Researcher: The target is bacterial L-rhamnose mutarotase: MLRKAFVMQVYPDCHETYQQRHSPVWPELEQTLKAHGAHHYSIYLDEQRSLLFACVEIESEERWEAIAQTEICQRWWASMRELMPSNADNSPVSQPLKPVFYLE

The starting nanobody, numbered sequentially along its chain, is: QVQLQESGGGLVQPGGSLRLSCAASGTGALVLNMGWYRQAPGKERELVASILLDDKLEYAESVEGRFTISRDNVKNTLYLQMNSLKPEDTAMYYCRDLVTRSWGQGTQVTVSS

Backbone model:
Amino acid sequence: MLRKAFVMQVYPDCHETYQQRHSPVWPELEQTLKAHGAHHYSIYLDEQRSLLFACVEIESEERWEAIAQTEICQRWWASMRELMPSNADNSPVSQPLKPVFYLE
Amino acid sequence: QVQLQESGGGLVQPGGSLRLSCAASGTGALVLNMGWYRQAPGKERELVASILLDDKLEYAESVEGRFTISRDNVKNTLYLQMNSLKPEDTAMYYCRDLVTRSWGQGTQVTVSS
């Protein structure tokens, strides 16, 4: 298992909507994430700074990266682009974080 | 909520250089997804350069190779280094937080012999 963490931002007026759209995410998206080996995927919001901190465990980099090519992920990104800074392909602008500690 | 204050503008001869600064302050102030814009007299405000949270940079074609955007996350300050300035760079320059959509007050850059 590989552990990934990354940071994103959400627009300040979109905090509630962002949370609502993850309560729950679309069932097909959930199934696709799980089928591609994603586990323990959590996202935390720093409301004061409008920062999102995401953590996920993945089975492989290749399977994780393949999620972006799925039709469901592209639809999800398109639906979310209005809530947050996004790239040309609608993926959220994000920055990987360096792991510094883990305890089982 | 975020306040942005630009500085560093002024009068400079063609071929000269200026460095603009934008200090971010207020609750939750960060310089993560930021842009520099400019507005020349009679024209619409245009994006000059941007720097995103993942350090992806973009520049307007008219300034690429001459201008450099950067930030200092410790000081919460955004910079625009402007080299090889031309009269067509004359404009009011604005800092923008792309997430909060806040604007600074602007700093005038005038390139004239």

Modeller: Every structure and binding outcome discussed here is computed rather than measured.

Researcher: For binding to the target, is the binder's G28T variant an upgrade or a downgrade?

Modeller: Neither; it is predicted to be a sideways move. Glycine in CDR1 only grazes target Q48 and R49. Threonine rests against Q48 without evident benefit, so the starting design remains the incumbent.

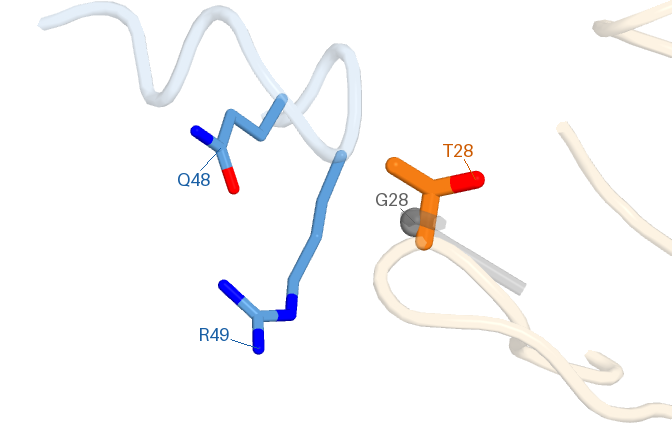
G28T beside target Q48 and R49, with the old side chain gray, the new one orange and target residues blue. Dashes in these pictures mark polar contacts in a single prediction; the discussion ignores those that don't recur across predictions.

Researcher: Could L53Y cost the binder some of its grip?

Modeller: Yes, the predicted grip loosens greatly. This CDR2 leucine lies against target V7, M8 and S94. With tyrosine, no reliable binding arrangement emerges, perhaps because the ring is too bulky for that spot.

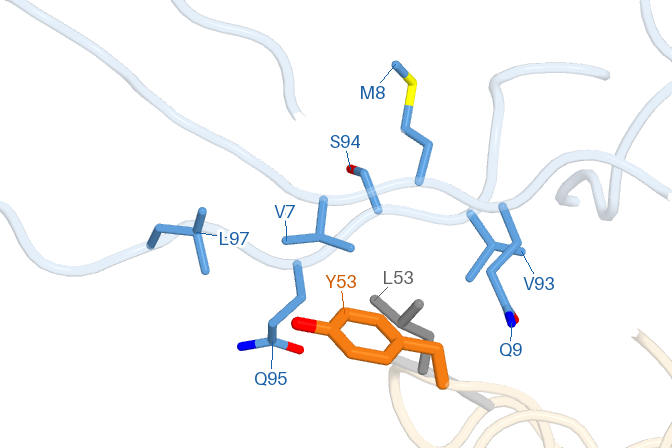
L53Y near target V7, M8, Q9 and S94.

Researcher: Would D54E likely compromise the binder's hold?

Modeller: Yes, severely, according to the prediction. Aspartate in CDR2 only brushes target V93, S94 and Q95, yet the glutamate design cannot be placed with confidence. The charge is unchanged, so the extra length may be the problem.

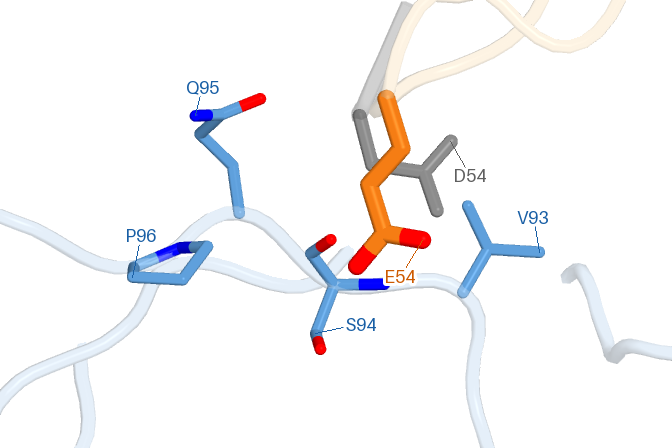
D54E near target V93, S94, Q95 and P96.

Researcher: Tag the design combining L53T and R101S as better, worse or a tie.

Modeller: Worse, by a wide predicted margin. It replaces the leucine against target V7, M8 and S94, along with a CDR3 arginine that skims target Y11 and D13, and its position becomes uncertain. Losing leucine's hydrophobic surface is a plausible cause, but the substitutions cannot be separated.

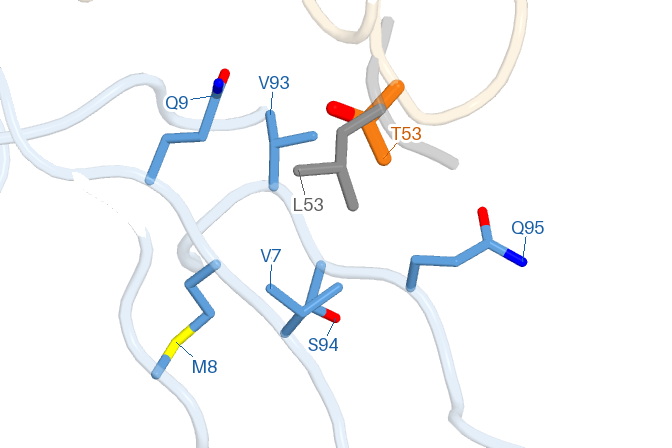
L53T near target V7, M8, Q9 and S94.

Researcher: So if I introduce G28T with D54L, does binding go down?

Modeller: Yes, predicted binding drops sharply. Both original residues touch the target lightly, and the new design has no dependable pose. Since G28T alone is neutral, suspicion falls on D54L, which swaps a small charged group for a hydrophobic one.

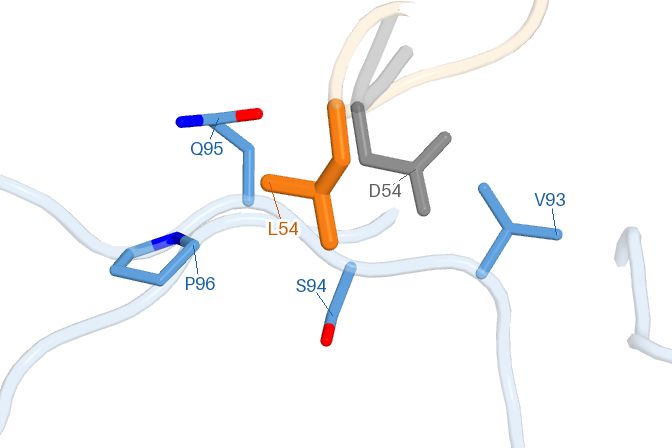
D54L laid onto the earlier design's pose, near target V93, S94, Q95 and P96.

Researcher: Would the binder bind better or worse after L53P?

Modeller: Far worse in the prediction, with no convincing complex. Proline restricts the backbone and lacks leucine's reach, so it may distort CDR2 while giving up the fit against target V7, M8 and S94.

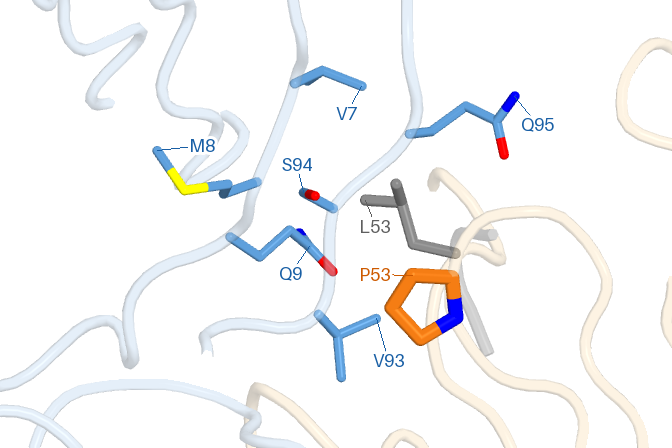
L53P laid onto the earlier design's pose, near target V7, M8 and S94.

Researcher: Is L52I an upgrade or a downgrade?

Modeller: A large predicted downgrade. This CDR2 leucine sits against target V93, whereas isoleucine leaves the binder without a trustworthy placement. The two are the same size, so branching next to the backbone may be what this position dislikes.

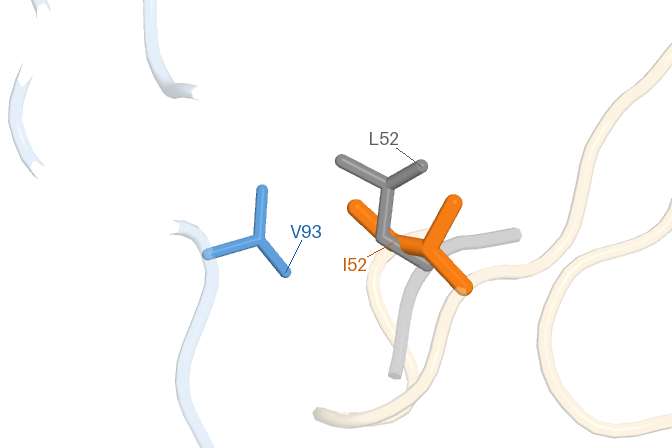
L52I beside target V93.

Researcher: Could L52R together with L98H cost some grip?

Modeller: No, the modelled grip tightens, and this design becomes the incumbent. Arginine keeps the contact with target V93 and adds a hydrogen bond to target N87, as suits a long stem with a polar tip. In CDR3, histidine grazes target Y11 just as leucine does, while binder L32 now settles against target Q9. Neither substitution can claim the gain alone.

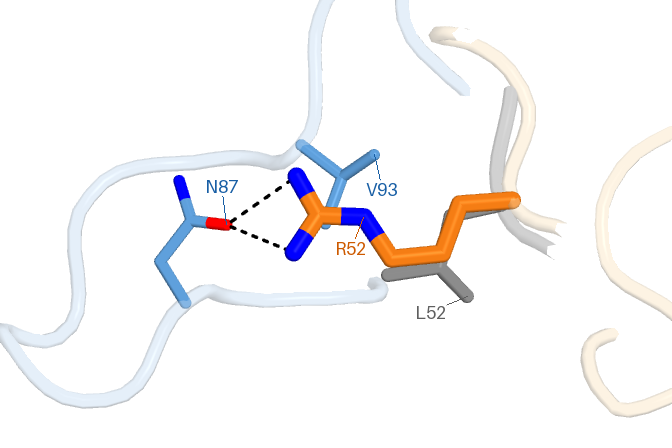
L52R beside target N87 and V93.

Researcher: Would adding G28V and N33E likely compromise that hold?

Modeller: Yes, the hold is expected to weaken. Valine makes fuller contact than glycine with target Q48 and R49. However, CDR1's N33 hydrogen-bonds to target Q9, and glutamate merely skims Q9, P85 and V93. Binder T27, L30 and V99 also lose their respective contacts with target Q48, L51 and P85. An unpartnered charge could be responsible, though valine may contribute.

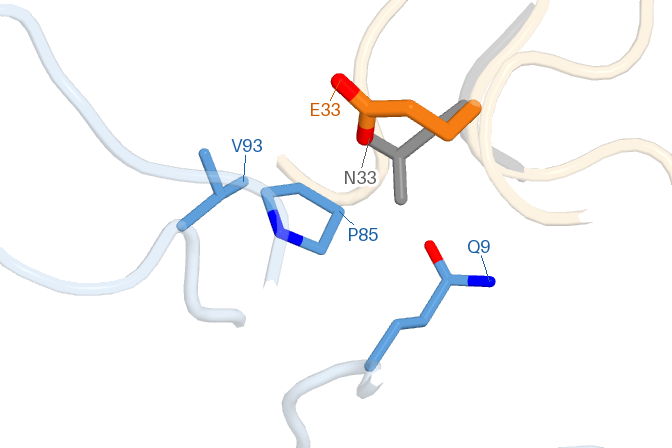
N33E near target Q9, P85 and V93.

Researcher: How would you tag D54N: better, worse or a tie?

Modeller: Worse, as computed. Asparagine lies more fully against target Q95, where aspartate only brushes V93, S94 and Q95, so the contacts don't explain the loss. With the shapes so similar, the negative charge may matter.

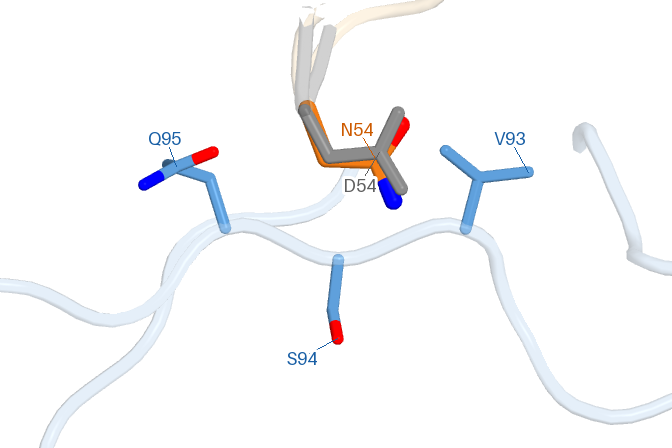
D54N near target V93, S94 and Q95.

Researcher: If I introduce R52G, does binding go down?

Modeller: No, predicted binding holds roughly steady. Arginine's contacts with target N87 and V93 vanish. Binder L32 loses its packing and N33 its hydrogen bond with target Q9, and binder V99 leaves target P85. Binder D54 now leans on V93, which may partly compensate. The arginine therefore seems dispensable, but a tie leaves it in the incumbent.

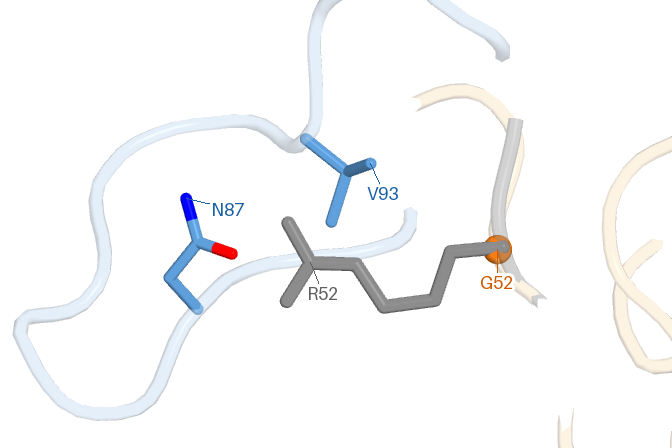
R52G near target N87 and V93.

Researcher: Would the binder bind better or worse after G28D plus D54S?

Modeller: Much worse, the prediction suggests. The light contacts of G28 near target Q48 and of D54 near target Q95 give way to an unresolved pose. Losing D54 fits the other results at that position, although G28D is not tested alone.

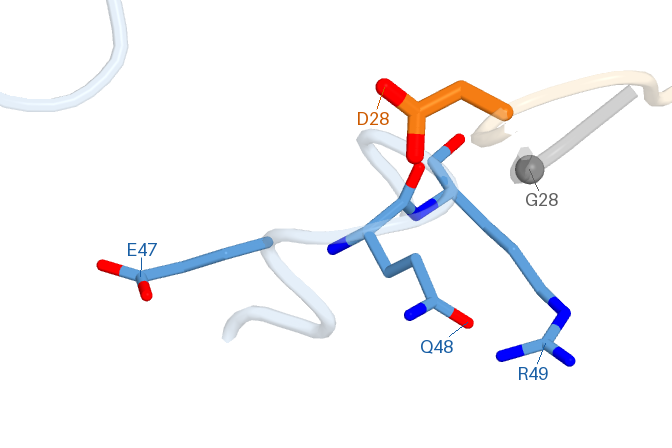
G28D laid onto the earlier design's pose, near target E47, Q48 and R49.

Researcher: Is N33Y an upgrade or a downgrade for binding?

Modeller: A predicted upgrade, and it joins L52R and L98H in the incumbent. Tyrosine trades the hydrogen bond to target Q9 for packing against target P85, which binder V99 relinquishes. Binder L53 also gains contact with target Q9 and Q95. Aromatic rings often pair well with proline, which may explain why tyrosine suits this spot.

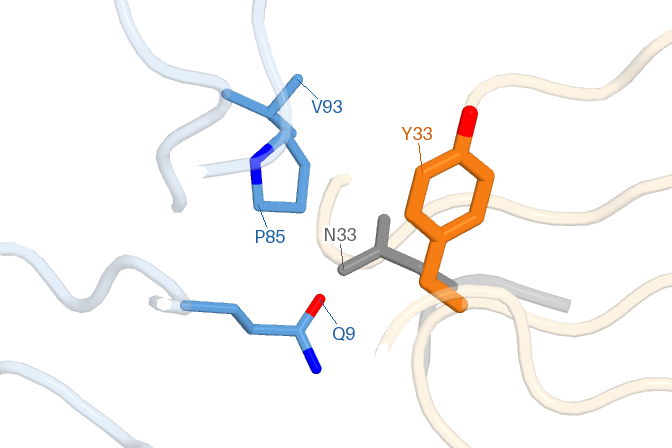
N33Y near target Q9, P85 and V93.

Researcher: Could G28Y loosen the binder's grip?

Modeller: No, the computed grip stays about as before. Where glycine hardly reaches target Q48 and R49, tyrosine lies against both and hydrogen-bonds to Q48. Binder T27 loses its own contact with Q48, though, so the changes may cancel. The incumbent keeps glycine.

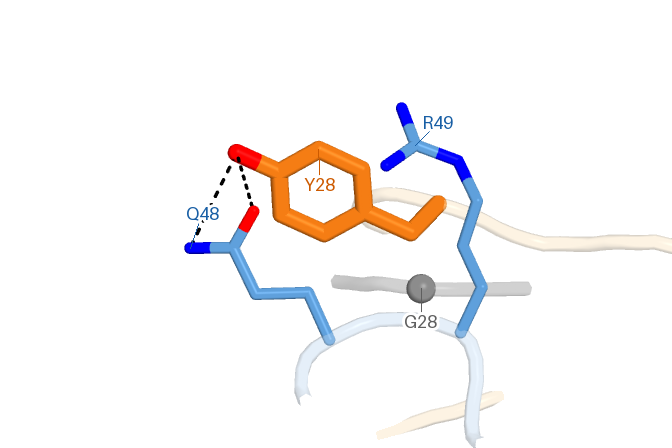
G28Y beside target Q48 and R49.

Researcher: Would V99M likely compromise the hold on the target?

Modeller: Unlikely; the hold is predicted to tighten, and the substitution is carried forward. In the incumbent, this CDR3 valine meets target Q9 and Y11. Methionine keeps both and extends to V10, P12 and P85, probably because its longer, flexible side chain can follow this partly hydrophobic surface.

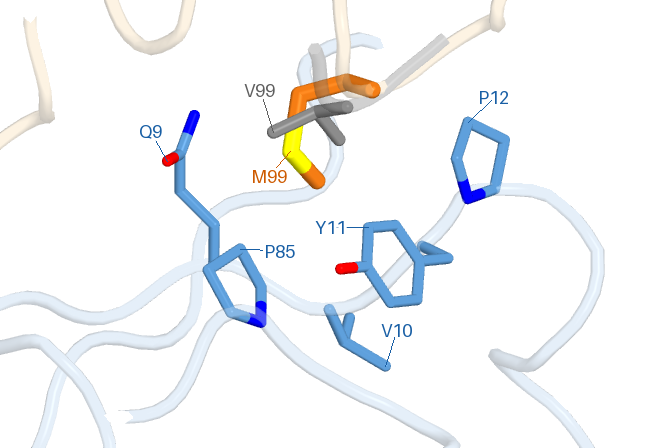
V99M among target Q9, V10, Y11, P12 and P85.

Researcher: Tag E58K as better, worse or a tie.

Modeller: A predicted tie. Neither glutamate nor lysine at this CDR2 position makes lasting contact with the target, which probably explains why reversing the charge matters so little. Glutamate stays.

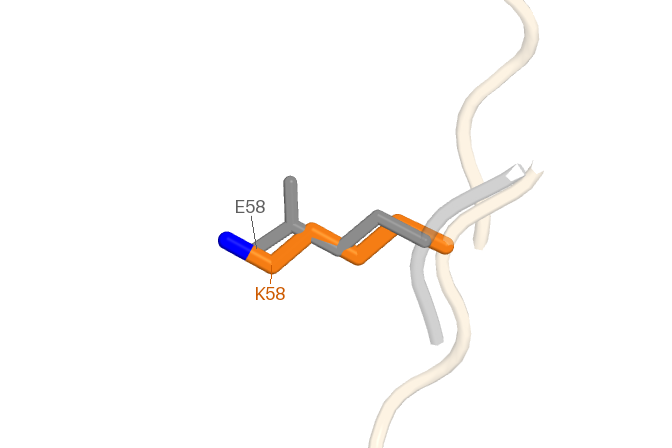
E58K, with no target residue close enough to be drawn.

Researcher: Which design is best overall?

Modeller: The one carrying N33Y, L52R, L98H and V99M. It has a confidently modelled interface and is predicted to bind far better than the start.

Its sequence is: QVQLQESGGGLVQPGGSLRLSCAASGTGALVLYMGWYRQAPGKERELVASIRLDDKLEYAESVEGRFTISRDNVKNTLYLQMNSLKPEDTAMYYCRDHMTRSWGQGTQVTVSS

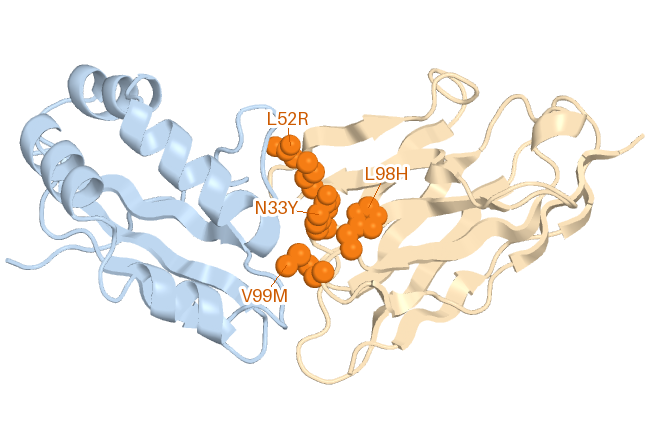
The whole final complex, with the target pale blue, the binder pale orange and the side chains of N33Y, L52R, L98H and V99M as orange spheres.

Researcher: What does this target want from a binder?

Modeller: The predictions favor leucine at binder position 53, against target V7, M8, Q9 and Q95. They also favor an aromatic ring at 33 against target P85, and a long, flexible hydrophobic side chain at 99 across target Q9 through P12 and P85. Aspartate is preferred at 54, which ends up against target V93.

Around these, binder T27 and L30 rest on target Q48 and R49 respectively, and binder R101 forms a salt bridge with target D13. Arginine at 52 reaches target N87 and V93, although glycine does about as well where tested.

The predictions argue against isoleucine at 52, tyrosine or proline at 53, and replacing D54 even with close relatives. Threonine at 53 and glutamate at 33 are suspect too, but appear only alongside other substitutions. Extra contact at 28 and a charge reversal at 58 bring no predicted gain.